Scientist: The target is an Arf GTPase activating protein from Fungi incertae sedis, with this sequence: MSTRFQRTADKSLNQKHAKILKTCLDRLENKYCADCKKKDPRWASWNLGIFVCITCSGTHRSMGTHISRVKSVDLDTWTPEQVENMVLWGNTKANLYWEANLENKRPPER

The starting binder is: NEYLEQTRKFFPLDEKYFKKEIREQYKLIKKIEKNKKLSEKEKEHKKRIVQKVIGFLLALFALQ

Co-folded model of the target and the binder:
């Protein structure tokens, strides 16, 4: 059971993180799902640094948690490291690197 | 590339890990292709998502 001080500190940190994520989502690059371009994504793959809609988040879940780690912007608690990674990336930077490396595809080892 | 270097801390720095996970994503693409419950439009969209993530994994691997 958390103490009153811990609960108060957790609320303040969560409010700070929610504001940072809101600021990210206000950027034009993040107003549209990284995958399908649906407006106003409310989910994120925090290790990949992208905001996605709920439908595409389901596809990310099917890839496995080692590959894509999905959280709800609205419903989940975020760590500072996870929020920092969303600030670092964003949908434009992530897609530039993903698509550039697809064009230089390497076959998987058997 | 500082963006990829900071992100790789969320993935083990292990050549076997990257090779295995890339192989598993190609298996997922085949599974999507064979899924009779998906329309062709849904298959193409899901495969594109997985393909983009493969590209990301390859970029992380190239940093090693």
């Amino acid at each position: 059971m958390s103490t009153r001080f811990q609960r108060t500190a957790d609320k303040s940190l969560n409010q700070k993180h929610a504001k940072i994520l809101k600021t990210c989502l206000d950027r034009l690059e993040n107003k549209y799902c990284a995958d399908c371009k649906k407006k106003d994504p409310r989910w994120a793959s925090w290790n990949l640094g992208i905001f996605v809609c709920i439908t595409c988040s389901g596809t990310h879940r099917s890839m496995g948690t080692h590959i894509s780690r999905v959280k709800s912007v609205d419903l989940d608690t975020w760590t500072p490291e996870q929020v920092e990674n969303m600030v670092l990336w964003g949908n434009t930077k992530a897609n530039l690197y993903w698509e550039a490396n697809l064009e230089n595809k390497r076959p998987p080892e058997r | 590339n500082e963006y990829l270097e900071q992100t790789r801390k969320f993935f083990p720095l292990d050549e076997k890990y990257f090779k295995k996970e890339i192989r598993e994503q190609y298996k997922l693409i085949k599974k999507i292709e064979k899924n009779k419950k998906l329309s062709e439009k849904e298959k193409e969209h899901k495969k594109r998502i997985v393909q983009k993530v493969i590209g990301f994994l390859l970029a992380l691997f190239a940093l090693q």

All structures and binding effects here are computed predictions, not measurements.

Gain, loss or no change from I49L in the binder's third helix?

Colleague: A predicted loss. Leucine keeps isoleucine's contacts with target D35, C56, T59 and H60 and adds M63, but binder R48 loses its salt bridge to target E99. The different branching may shift the helix.

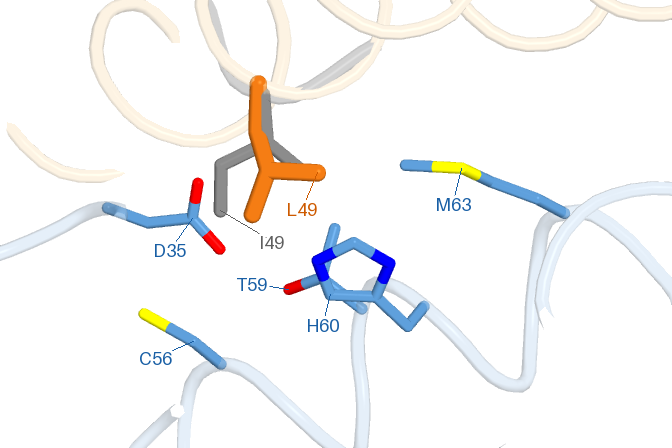
I49L near target D35, C56, T59, H60 and M63, with the old side chain gray, the new one orange and target residues blue. Here and below, any dashes link polar atoms that lie close in one sampled model; a bond that most other predictions lack is treated as absent in the text.

Scientist: Would a variant with Q6H, L28I and Q51R outcompete the starting binder?

Colleague: Yes, it is predicted to, and it becomes the working design. In the first helix, Q6 packs only on target L88, whereas histidine also reaches E84 and hydrogen-bonds to N85. Binder positions 28 and 51 keep their target partners, M63 and L102. Histidine's wider reach may explain the gain, though no substitution is isolated.

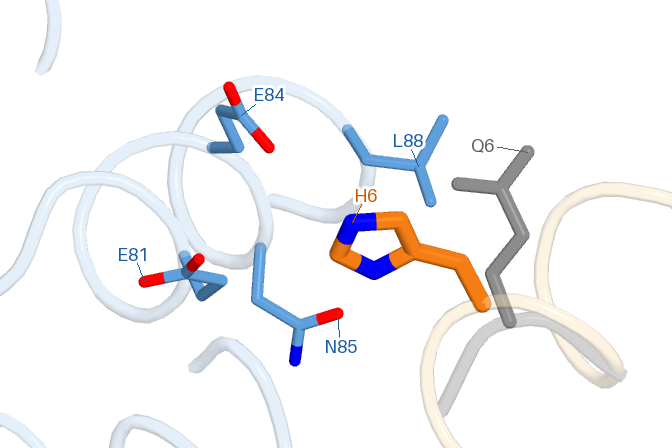
Q6H near target E81, E84, N85 and L88.

Scientist: Do Y3F and Q25I together hurt binding?

Colleague: Yes, predicted binding falls sharply. Without the hydroxyl, binder position 3 still packs on target L88, W89 and K93 but loses its hydrogen bond to K93. In the second helix, I25 trades a hydrogen bond to the target's M63 backbone for packing on I67. Either could be responsible.

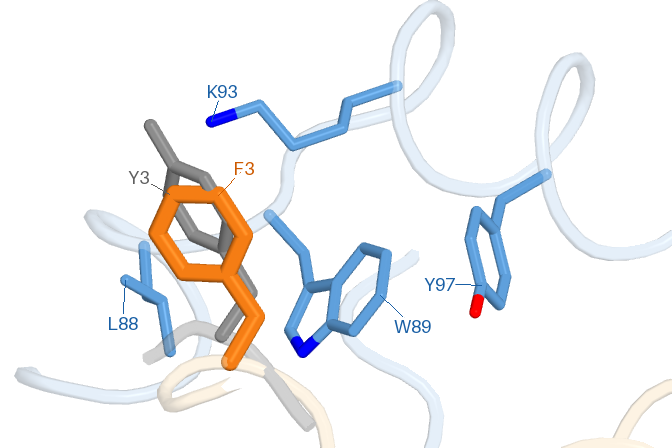
Y3F near target L88, W89, K93 and Y97.

Scientist: Could L4A, F11I and R51V cost the binder some grip?

Colleague: Yes, the modelled grip loosens. Binder L4 lies against target W89, Y97 and W98, while alanine reaches only Y97. In the following loop, F11 packs on target N47 and R69, but isoleucine just grazes N47 and I67. V51 retains target L102. Reduced hydrophobic packing is a plausible cause.

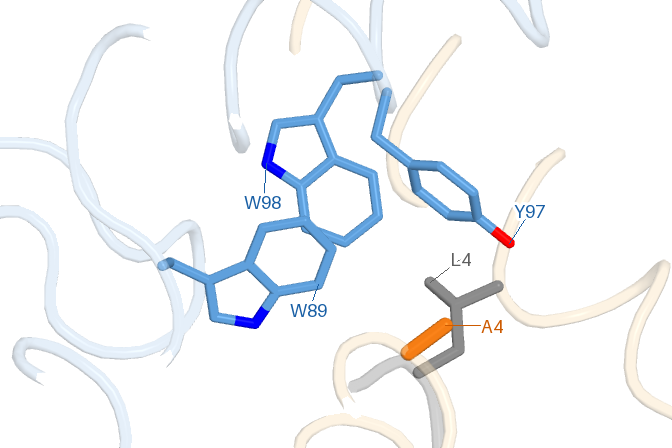
L4A near target W89, Y97 and W98.

Scientist: How should Y3F with F10L rank against the working design?

Colleague: Level in predicted binding, so neither is kept. L10 preserves phenylalanine's packing on target W46 and E81 and adds Q82 and N85, though the backbone hydrogen bond to R69 goes. F3 again lacks the bond to target K93. That points to Q25I in the earlier sharp drop, unless F10L compensates here.

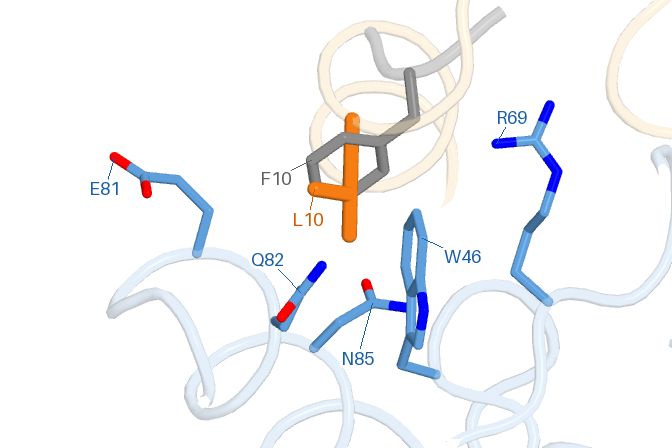
F10L near target W46, R69, E81, Q82 and N85.

Scientist: Gain, loss or no change from E21K, I49V and V53A?

Colleague: A large predicted loss. Reversing the charge at binder position 21 removes a hydrogen bond to target H66. The shorter V49 lets go of target C56 and M63, while A53 still touches M63. The first two changes look likelier causes, but their effects are not separated.

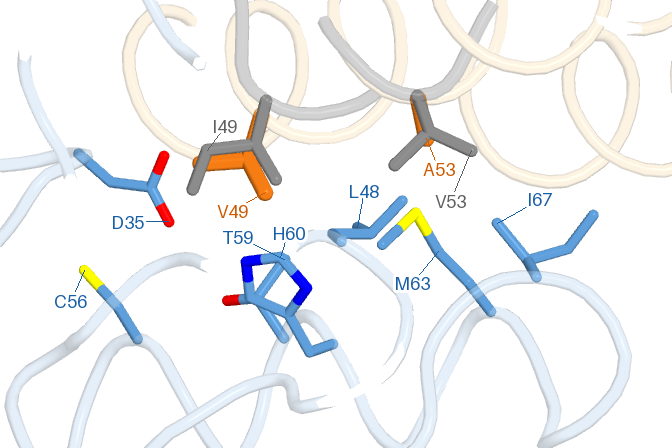
I49V and V53A near target D35, L48, C56, T59, H60, M63 and I67.

Scientist: Would the F56Y variant outcompete the working design?

Colleague: No, it is expected to lose. Both rings pack from the third helix onto target N47, L48 and W98, and tyrosine adds a hydrogen bond to N47. In these largely nonpolar surroundings, that bond may not repay stripping water from the hydroxyl.

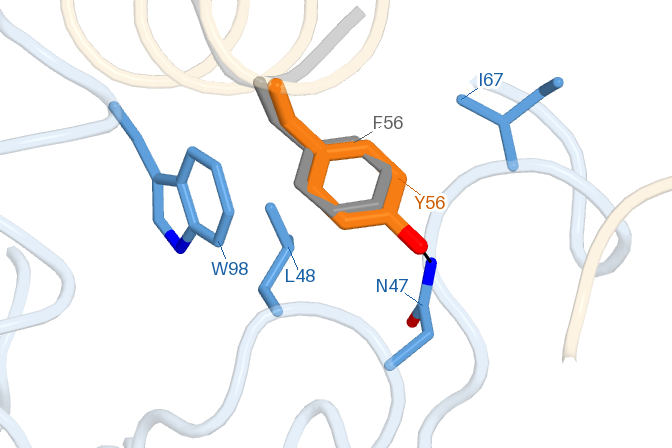
F56Y near target N47, L48, I67 and W98.

Scientist: Does Q25N hurt binding?

Colleague: No, predicted binding is essentially unchanged, and glutamine stays. The shorter amide hydrogen-bonds to target T65 instead of the M63 backbone, so that particular bond seems replaceable.

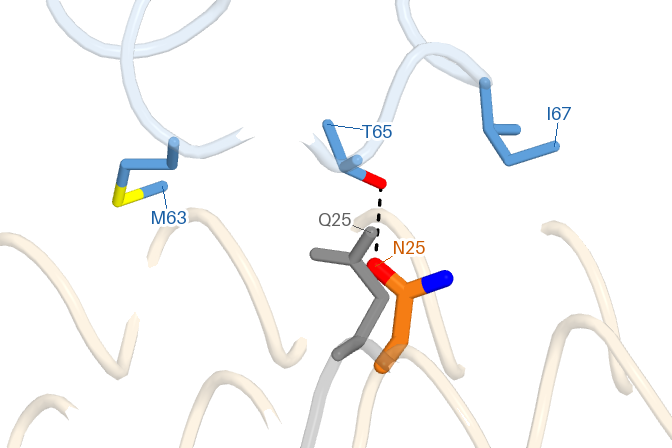
Q25N near target M63, T65 and I67.

Scientist: Could Y3A with V53A weaken the grip?

Colleague: No, the modelled grip tightens, and both enter the working design. A3 gives up target K93 but keeps L88 and W89, and A53 keeps M63. Binder E2 now packs on target L88, despite nearing the like-charged E84. Small, helix-favoring alanines may let the binder settle better, though neither earns the credit alone.

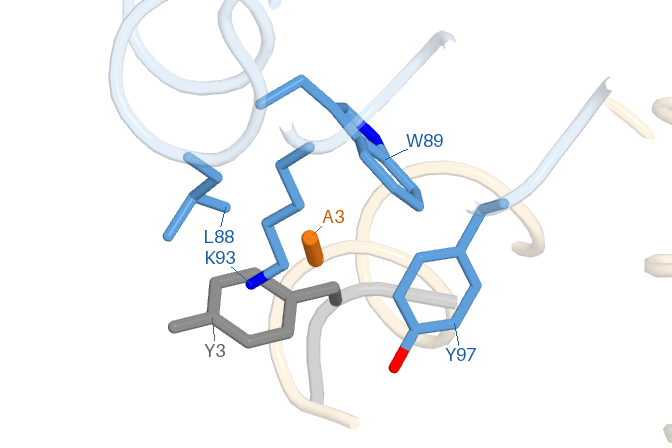
Y3A near target L88, W89, K93 and Y97.

Scientist: How should K52I with F56Y rank?

Colleague: Far below the working design, by prediction. From the third helix, K52 forms salt bridges with target D35 and E99 and hydrogen bonds with N95 and the A34 backbone. Isoleucine can make none of these and merely packs on target W98 and L102. Y56 keeps target L48 and W98 but loses N47. Both substitutions may contribute.

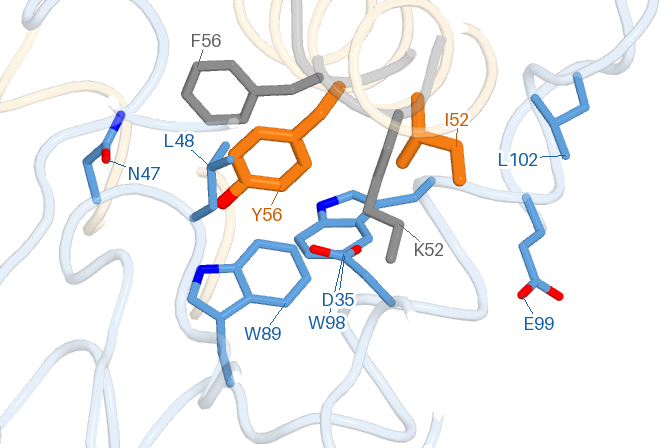
K52I and F56Y near target D35, N47, L48, W89, W98, E99 and L102.

Scientist: Gain, loss or no change from F56Y alone in the current working design?

Colleague: A large predicted loss. Tyrosine retains the packing on target N47, L48 and W98 and hydrogen-bonds to N47, again consistent with a costly hydroxyl. It also means the previous drop cannot simply be assigned to K52I.

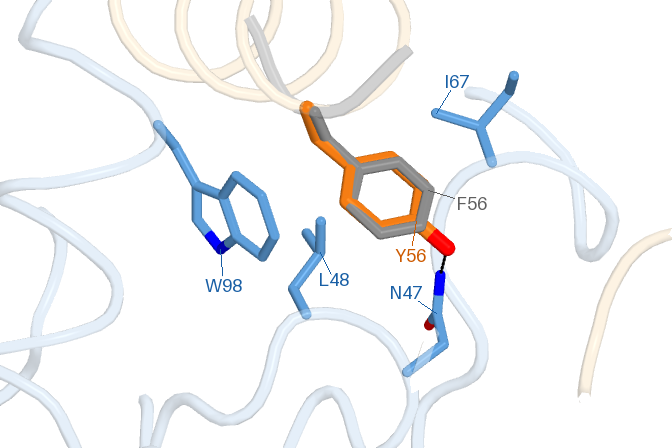
F56Y near target N47, L48, I67 and W98.

Scientist: Would R23H with H45R outcompete the working design?

Colleague: Probably not; the predictions are evenly matched, so neither is adopted. Binder position 23 goes from no stable contact to brushing target R110. In the third helix, R45 keeps histidine's packing on target C36 and C56, and trades D35 for a hydrogen bond to T59. Both positions appear to allow some variation.

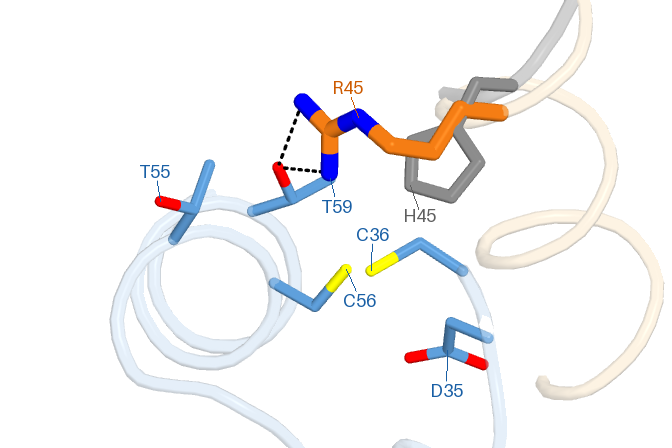
H45R near target D35, C36, T55, C56 and T59.

Scientist: Do A3Q, K19R and K52N hurt binding?

Colleague: Yes, predicted binding drops steeply. Q3 keeps target L88 and W89, and binder position 19 has no lasting contact either way. The short, neutral N52 loses lysine's salt bridges and hydrogen bonds and only skims target N95, W98 and E99, making it the likeliest cause.

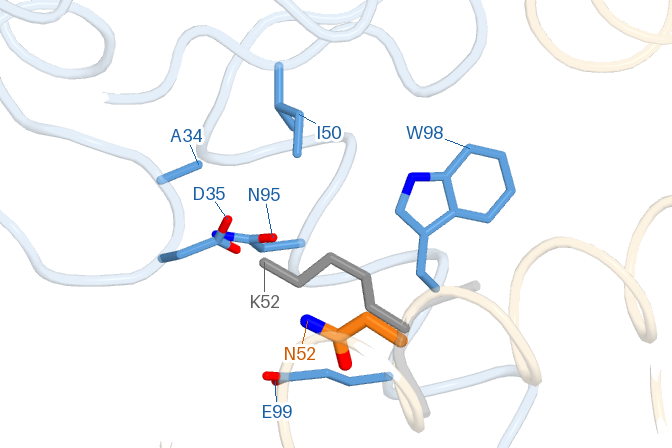
K52N near target A34, D35, I50, N95, W98 and E99.

Scientist: Could L4R cost the binder some grip?

Colleague: Yes, the modelled grip loosens greatly. Leucine packs on target W89 and W98, while arginine keeps W89 and swaps W98 for Y97, forming no salt bridge. Together with the L4A variant, this suggests the aromatic patch favors a sizeable nonpolar side chain.

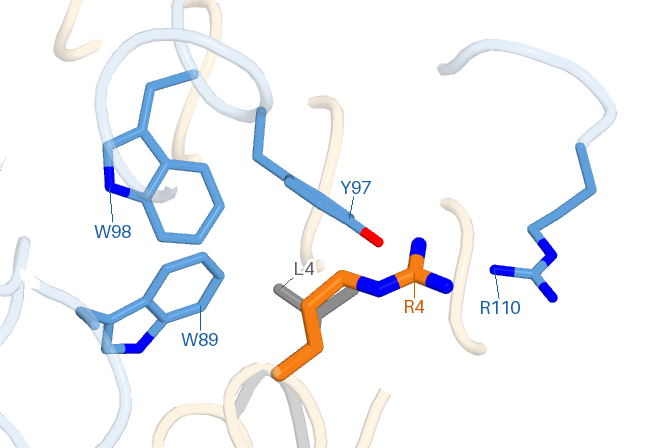
L4R near target W89, Y97, W98 and R110.

Scientist: How should N1F with R23K rank?

Colleague: Far below the working design in predicted binding. At the binder's tip, N1 packs on and hydrogen-bonds to target Y97, which phenylalanine scarcely reaches. Binder position 23 has no stable contact before or after. These small contact changes hardly explain so large a drop.

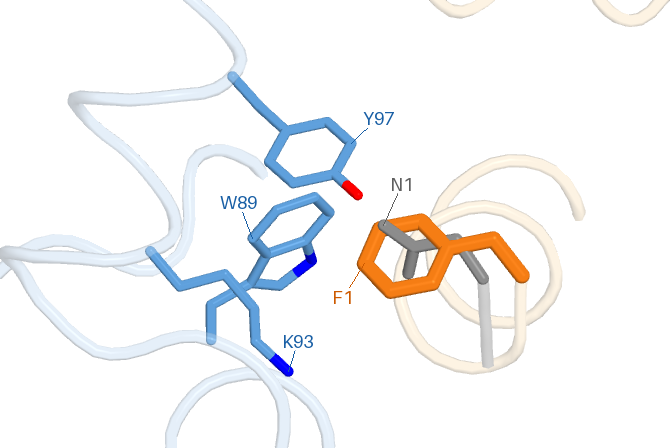
N1F near target W89, K93 and Y97.

Scientist: Gain, loss or no change from H6W and T7H?

Colleague: A large predicted loss. Binder W6 keeps target E81 and N85 and gains W46, but leaves E84 and L88. Binder T7 hydrogen-bonds to target N85 and W89, whereas histidine keeps N85 and trades W89 for the N47 backbone. Enlarging both neighbors may crowd the first helix out of position.

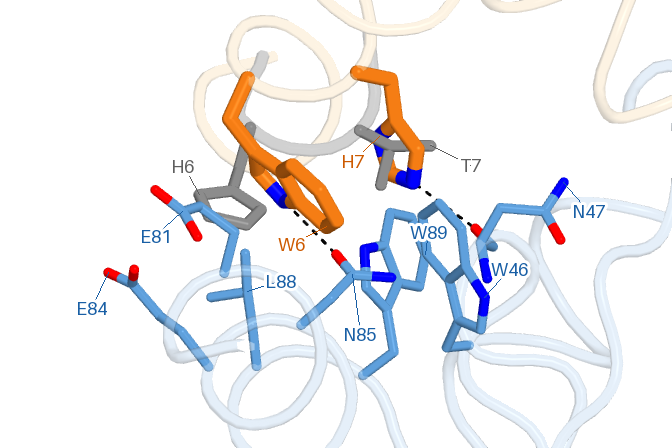
H6W and T7H near target W46, N47, E81, E84, N85, L88 and W89.

Scientist: Would the Q25A variant outcompete the working design?

Colleague: Yes, it is expected to, and it is carried forward. Alanine drops the hydrogen bond to the target's M63 backbone and only brushes I67, so direct contacts do not explain the gain. With asparagine level and isoleucine part of a losing pair, a small, helix-favoring residue may simply fit best.

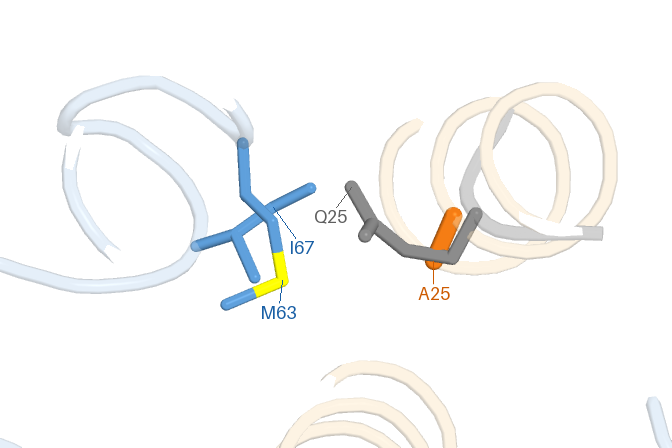
Q25A near target M63 and I67.

Scientist: Do K52L and L58K hurt binding?

Colleague: Yes, predicted binding weakens, so neither is kept. Binder L52 only packs on target E99, giving up lysine's bonds to A34, D35 and N95 and its packing on W98. Binder position 58 goes from glancing contacts to packing on target K105 and R106, with a hydrogen bond to the K105 backbone. That apparently cannot make up for the missing K52.

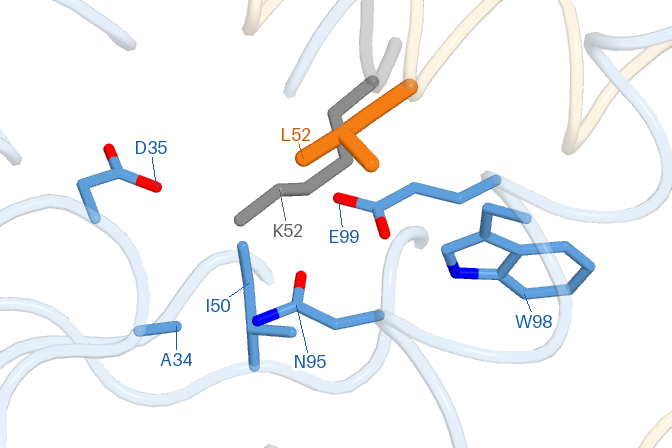
K52L near target A34, D35, I50, N95, W98 and E99.

Scientist: Which design comes out best overall?

Colleague: The one carrying Y3A, Q6H, Q25A, L28I, Q51R and V53A. It is predicted to bind far better than the start, with a confidently modelled interface. Its sequence is: NEALEHTRKFFPLDEKYFKKEIREAYKIIKKIEKNKKLSEKEKEHKKRIVRKAIGFLLALFALQ

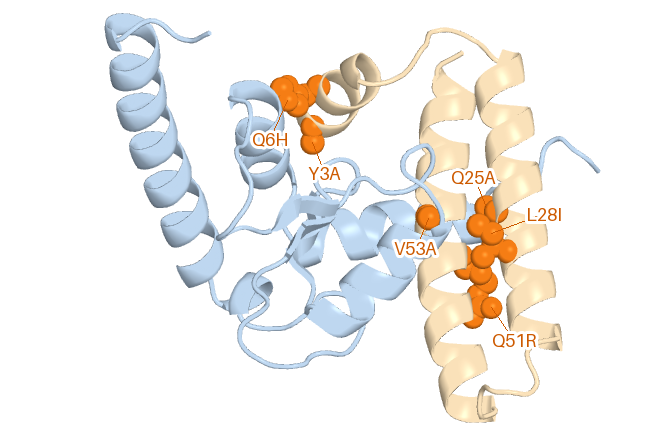
The final complex, with the target pale blue, the binder pale orange and side chains that differ from the start as orange spheres.

Scientist: What does this target want from a binder?

Colleague: The predictions favor an interface carried mainly by the first and third helices. In the first, they favor nonpolar L4 against target W89, Y97 and W98, with polar H6 and T7 bonding around target E81, N85 and W89. In the third, they favor branched I49 against target C56, T59 and H60, and nonpolar, aromatic F56 against L48 and W98. They also favor long, positive K52 reaching target D35 and N95, although its replacements always come with other substitutions.

Alanine suits binder position 25 and, as a pair, positions 3 and 53. The predictions argue against arginine at 4, added bulk at 6 and 7 together, leucine at 49, a neutral residue at 52 and a hydroxyl on the ring at 56. On this target, how well a side chain fits appears to matter more than an extra hydrogen bond.